# Design review: a nanobody against a DUF977 family protein

The target is a DUF977 family protein from Gammaproteobacteria.

Target sequence: MSAVERREYVYAVIRITRHQGRLTTAEAMNKLGLSRATVQRYFSEAEATGEVVRHGRLGLFRDQRAVIDFDMKRFGVVP

Starting nanobody, numbered sequentially along the chain: QVQLQESGGGLVQPGGSLRLSCAASGYPRGILGMNWVRQAPGEGREWVSGIHYVNGKTYYADSVKGRFTIARDNVKNTLYLLMDSLKSDDTAVYYCARGIVITDDPSEFDYWGQGTQVTVSS

Predicted starting complex, target first:
């Protein structure tokens, strides 16, 4: 896969994440037709752009606010 | 920013052929689906065909399979729909449209052209 082709997938990952707020590895595998390993590499590249935030195994989030909101709900903390 | 403009529509007899073109300005970063959608008077939008921007894989609605061919010219940044064996049922306004992923659901498409009329009548 060429560098140009990889860049298009990385930008697609960013767009999906920002549109829906969160993108998991499994979702990206399904939506993009990519292997888990490839998705993980593209998630790392997307994170490196600063356009999305990675939250460990929980996937990519639109921004840090989205991460905080997710953690508050997951741990039963209501703002 | 992507701008799309269709051309090539017209009046054609049943059994005839037509080639539609869609010129795009701007680069579609992370927009992987390139599509043709049609809408007949008084009807909903019907996905016709799609092509994946990166890998070039093509997809067709059952109603056009074997008669229509989608293609892209990378040099001209132009999407084509080659229509053969046209039927009266193919009469519609044809739009080119783009979405982030490959899908046959027009509600998922974010960028649309203005449309070109195709009329198939005797």
């Amino acid at each position: 896969m060429s560098a140009v082709e990889r860049r298009e997938y990385v930008y697609a990952v960013i767009r999906i994440t920002r549109h829906q707020g969160r993108l998991t590895t499994a979702e990206a595998m399904n939506k993009l037709g990519l292997s888990r390993a490839t998705v993980q590499r593209y998630f790392s590249e997307a994170e490196a752009t600063g356009e999305v935030v990675r939250h460990g195994r929980l996937g990519l989030f639109r921004d840090q606010r989205a991460v905080i909101d997710f953690d508050m709900k997951r741990f039963g903390v209501v703002p | 920013q992507v701008q799309l403009q269709e051309s090539g529509g017209g009046l054609v007899q049943p059994g005839g052929s037509l080639r539609l073109s869609c010129a795009a300005s701007g680069y579609p970063r992370g927009i992987l689906g390139m599509n043709w959608v049609r809408q007949a008077p008084g009807e909903g939008r019907e996905w016709v065909s799609g092509i994946h921007y990166v890998n070039g894989k093509t997809y067709y609605a059952d109603s056009v399979k074997g008669r229509f061919t989608i293609a892209r010219d990378n040099v001209k940044n132009t999407l084509y729909l080659l229509m053969d064996s046209l039927k009266s049922d193919d009469t519609a306004v044809y739009y080119c449209a783009r979405g982030i992923v490959i899908t046959d659901d027009p509600s998922e498409f974010d960028y649309w052209g203005q449309g070109t009329q195709v009329t198939v009548s005797s």

All structures and binding outcomes here are computed predictions, not measurements.

## R29W

R29W, in CDR1, appears detrimental to predicted binding. In the starting design, R29 rests against target Y11 and makes a backbone hydrogen bond to target R15, but sits near the like charge of target R7. Tryptophan removes that charge, yet the variant has no reliable bound pose, perhaps because the broad indole fits poorly. The starting sequence remains the working design.

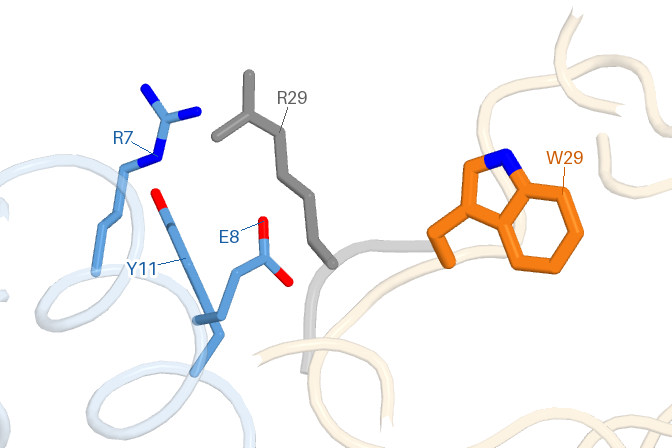
R29W laid onto the earlier design's pose, with the old side chain in gray, the new one in orange and target R7, E8 and Y11 in blue. Here and below, any dashes link polar atoms that lie close in one sampled model; the description keeps to bonds found in a majority of the models.

## H52M

The computed binding call for H52M is a loss. H52, in CDR2, lies against target Y9, and with methionine there the nanobody cannot be placed with confidence. A flexible chain may be a poor substitute for a flat, polar ring beside the tyrosine.

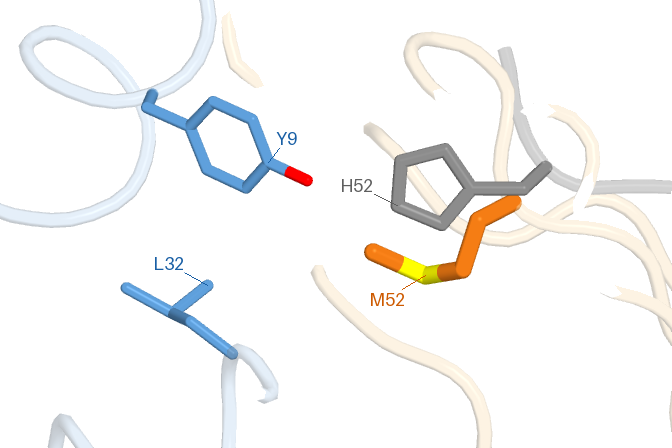
H52M, shown with target Y9 and L32.

## N55L

The N55L variant is predicted to leave the nanobody less able to bind. N55, in CDR2, only grazes target Y9, yet replacing its amide with a hydrophobic group makes the whole pose uncertain. So slight a contact does not explain the loss.

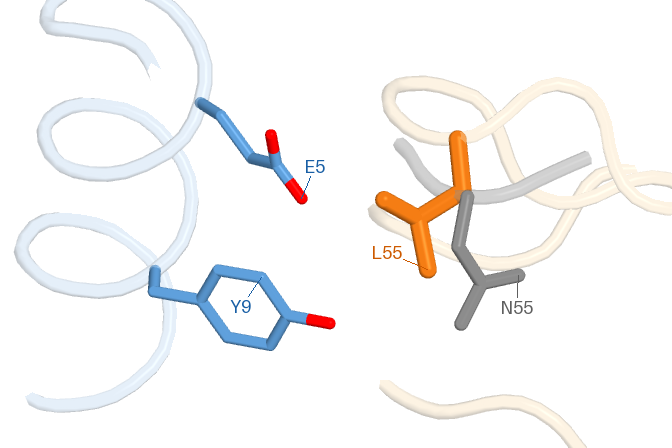
N55L, shown with target E5 and Y9.

## I100F

I100F appears to harm modelled binding. I100, in CDR3, sits on a helical patch formed by target A12, R15 and I16. The phenylalanine variant has no dependable pose, which suggests that the patch leaves too little room for a rigid aromatic ring.

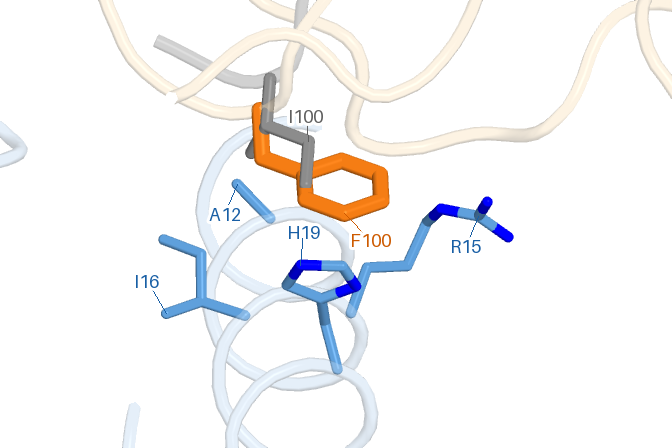
I100F, shown with target A12, R15, I16 and H19.

## H52L

For H52L, the predicted effect on binding is a loss. The packing of H52 against target Y9 gives way to an uncertain placement, as it does with methionine. Since both hydrophobic replacements fare worse, histidine's ring shape or polarity probably matters here.

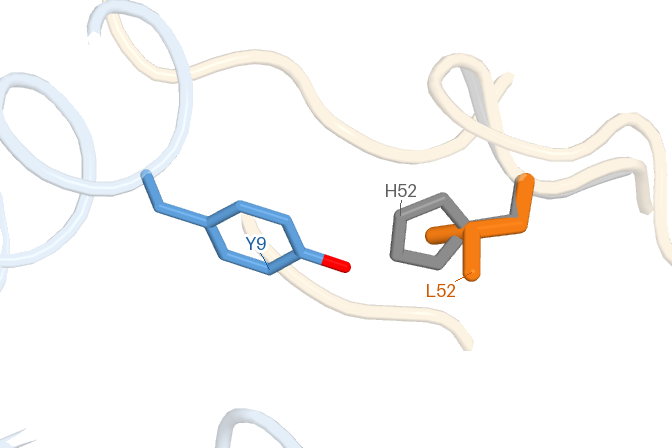
H52L laid onto the earlier design's pose, with target Y9.

## V101W

The V101W variant is expected to bind about as well as the working design. V101, in CDR3, contacts target K31, and tryptophan keeps that contact while reaching target I16. The site seems to have room for a large ring, but the added packing brings no clear benefit, so valine stays.

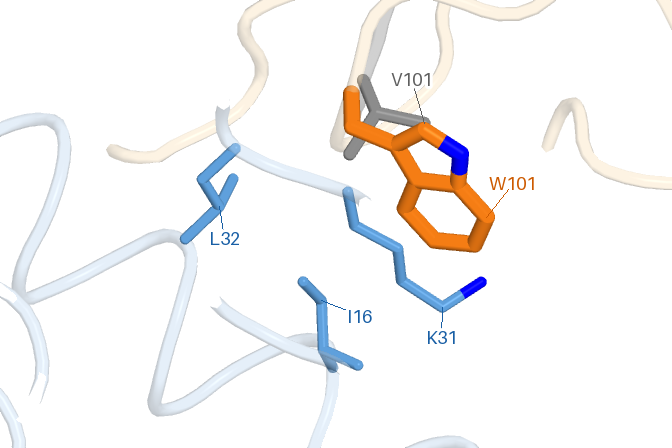
V101W, shown with target I16, K31 and L32.

## L32H

L32H appears unfavorable for predicted binding. The nanobody's L32, in CDR1, nestles against target E8, Y9 and A12, whereas the histidine variant finds no convincing pose. A polar ring is probably a poorer match than leucine for the alanine methyl group and the nonpolar parts of its neighbors.

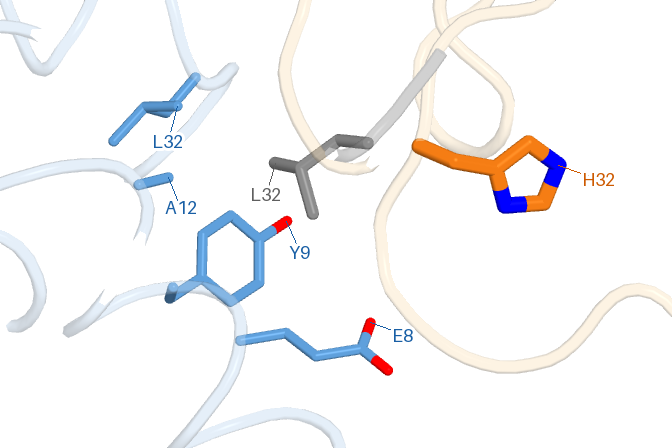
Nanobody L32H, shown with target E8, Y9, A12 and the target's own L32.

## P28L

The computed binding call for P28L is no change. Proline at this CDR1 position only brushes target E8, and leucine brushes target E8 and R15. Elsewhere in the nanobody, Y27 gains packing and a backbone hydrogen bond with target R15, and Y111 gains a hydrogen bond to the same residue. These additions yield no net advantage, and the change is not kept.

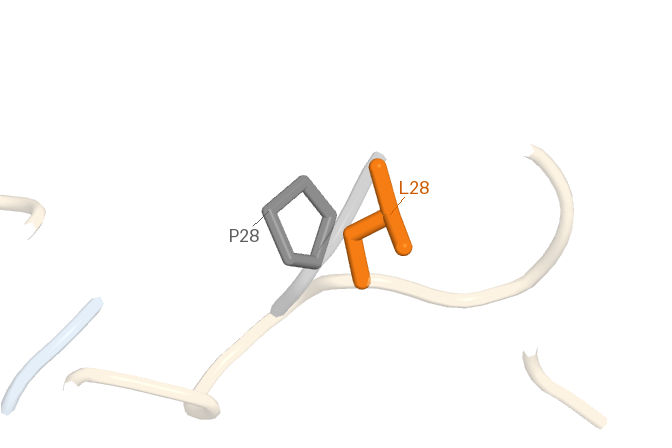
P28L, with no target residue close enough to be drawn.

## Y53R

The Y53R variant is predicted to be less able to bind the target. Y53, in CDR2, leans on target E8. Arginine could in principle pair with that acidic side chain, but the modelled complex is too uncertain to show such a pair or to explain the loss.

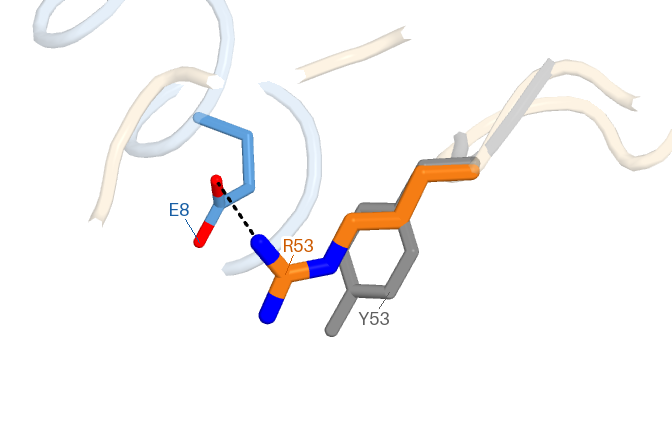
Y53R, shown with target E8.

## L32R

L32R appears detrimental to modelled binding. Leucine's fit against target E8, Y9 and A12 gives way to an unreliable pose, even though E8 offers arginine an opposite charge. Together with L32H, this suggests that the site prefers a nonpolar side chain.

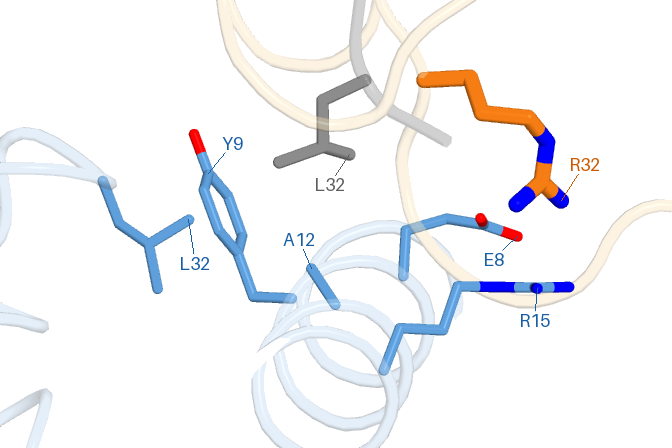
Nanobody L32R laid onto the earlier design's pose, with target E8, Y9, A12, R15 and L32.

## V101Y

The predicted binding call for V101Y is a gain. Where valine contacts only target K31, tyrosine lies against both target I16 and K31 and forms a hydrogen bond to K31. Tryptophan reaches the same residues without benefit, so the hydrogen bond, or the fit of the smaller ring, is the likely difference. V101Y joins the working design.

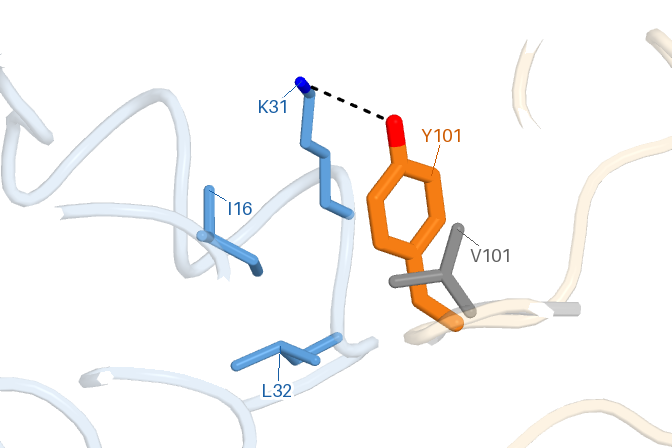
V101Y, shown with target I16, K31 and L32.

## R29Y

The R29Y variant is expected to leave the nanobody just as able to bind. In the working design, R29 remains near target R7, and now hydrogen-bonds to target Y11 as well as resting on it. Tyrosine packs against target R7, E8 and Y11, hydrogen-bonds to R7 and keeps the backbone bond to target R15. Losing the bond to Y11, or accommodating a ring, may offset the relief of charge repulsion. R29 stays.

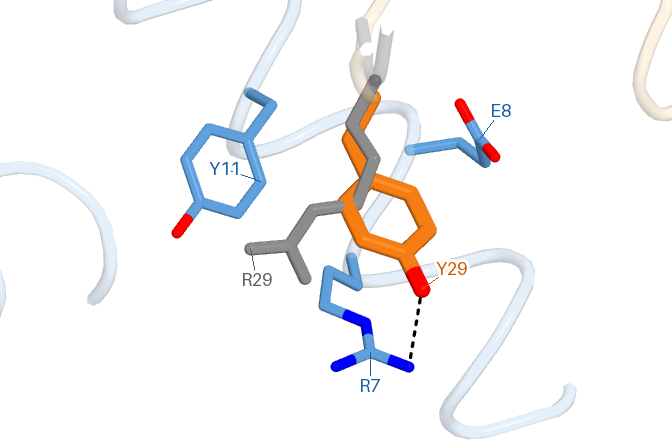
R29Y, shown with target R7, E8 and Y11.

## Y53R with Y101 in place

Y53R, now made alongside the nanobody's Y101, appears inconsequential for predicted binding. Arginine replaces tyrosine's packing against target E8 with a salt bridge to it, apparently an even trade, and is not carried forward. The same change is a predicted loss in the starting design, so its effect seems to depend on the rest of the interface.

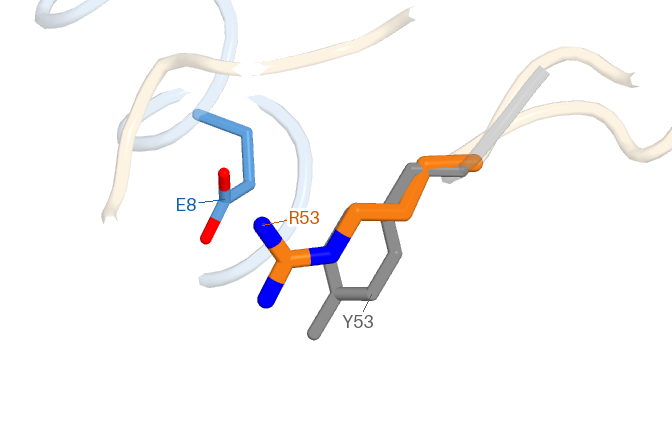
Y53R in the design carrying Y101, shown with target E8.

## R29V

For R29V, the computed effect on binding is a gain. Valine gives up arginine's hydrogen bond to target Y11, but fits against target R7, E8 and Y11 and preserves the backbone bond to target R15. It also removes the positive charge beside R7. Tyrosine does that too without a gain, so valine's compact shape probably contributes. The working design now carries R29V and V101Y.

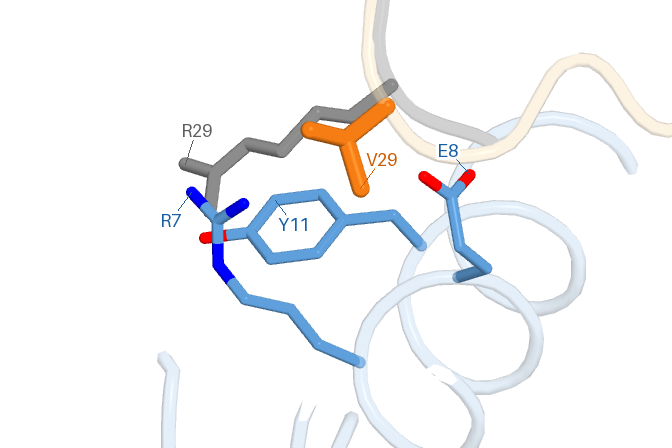
R29V, shown with target R7, E8 and Y11.

## V29I

The V29I variant is predicted to leave the nanobody far less able to bind. Valine's contacts with target R7, E8, Y11 and R15 give way to a complex with no trustworthy pose. Isoleucine is only one carbon larger, and the bigger arginine and tyrosine can both be accommodated, so size alone cannot be the cause. Its particular branched shape may fit badly, but the contacts do not explain so large a loss. V29 stays.

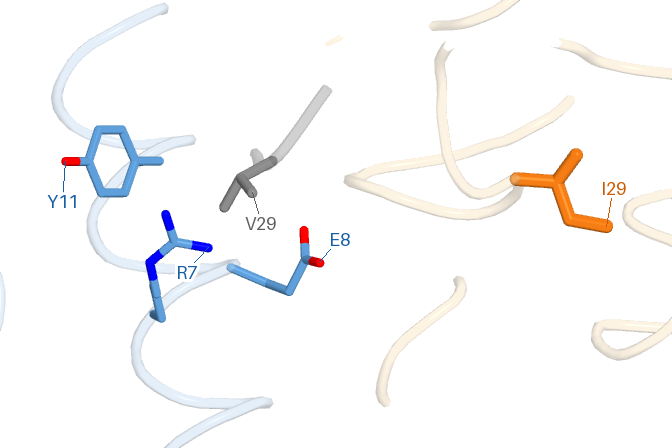
V29I laid onto the earlier design's pose, with target R7, E8 and Y11.

## I100V

I100V appears neutral for modelled binding. Valine covers target A12, R15 and I16 just as isoleucine does. Given the loss with phenylalanine, this patch seems suited to a modest, branched aliphatic side chain. The working design keeps I100.

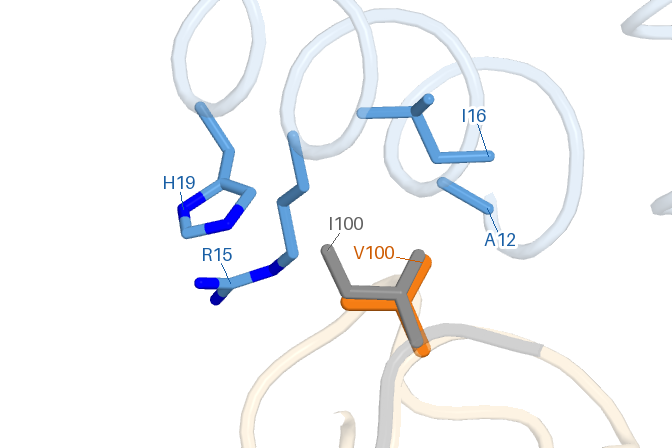
I100V, shown with target A12, R15, I16 and H19.

## D110L

The predicted binding call for D110L is a gain. D110, in CDR3, has no consistent contact with the target, and leucine only skims target H19. That contact is too slight to explain the result, though removing a charge or altering the loop's preferred shape could help indirectly. D110L joins the working design.

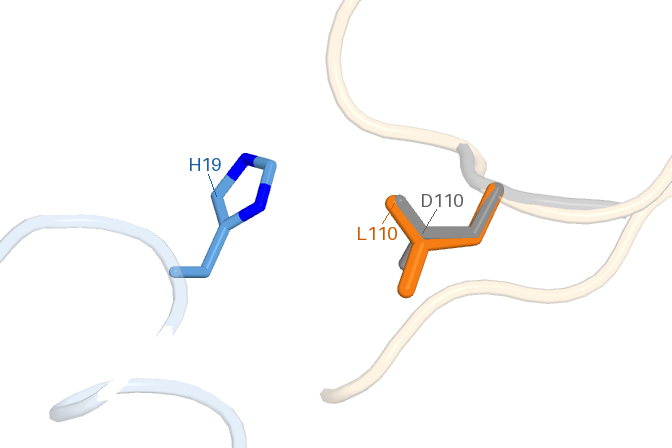
D110L, shown with target H19.

## R29V, V101Y and D110L together

The best design overall combines R29V, V101Y and D110L. Its predicted binding is far better than that of the starting design, and its interface is modelled with moderate confidence.

Final sequence: QVQLQESGGGLVQPGGSLRLSCAASGYPVGILGMNWVRQAPGEGREWVSGIHYVNGKTYYADSVKGRFTIARDNVKNTLYLLMDSLKSDDTAVYYCARGIYITDDPSEFLYWGQGTQVTVSS

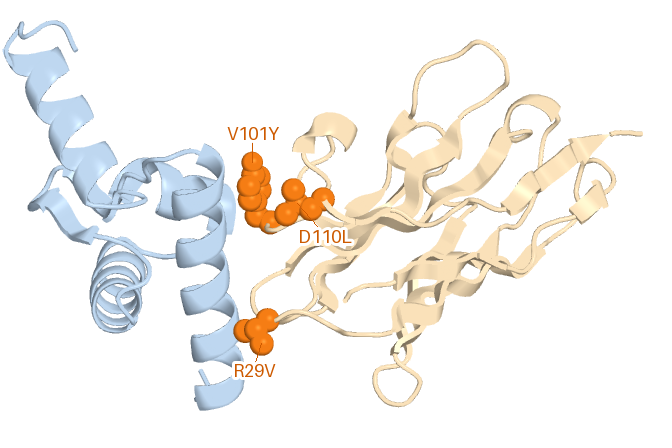
The whole final complex, with the target in pale blue, the nanobody in pale orange and the side chains changed by R29V, V101Y and D110L as orange spheres.

## What this target wants from a binder

The predictions favor a binder that covers the target's helical surface from E5 to I16 and reaches target K31. In CDR1, they favor valine at 29 against target R7, E8 and Y11, and leucine at 32 against target E8, Y9 and A12. Backbone hydrogen bonds link nanobody V29 to target R15 and nanobody G30 to target E8, while nanobody I31 rests on R15.

In CDR2, they favor histidine at 52 against target Y9. Tyrosine is the safer partner at 53 for target E8, since arginine matches it only with Y101 present. Nanobody V54 spans target E5, E8 and Y9, though alternatives to it, G30 and I31 are untested.

In CDR3, they favor isoleucine or valine at 100 against target A12, R15 and I16, and tyrosine at 101, which combines packing with a hydrogen bond to target K31. Leucine is preferred to aspartate at 110, at the edge of the interface.

On the nanobody, the predictions argue against tryptophan and especially isoleucine at 29, histidine or arginine at 32, methionine or leucine at 52, leucine at 55 and phenylalanine at 100. Extra contacts alone, as with V101W and P28L, do not ensure better predicted binding.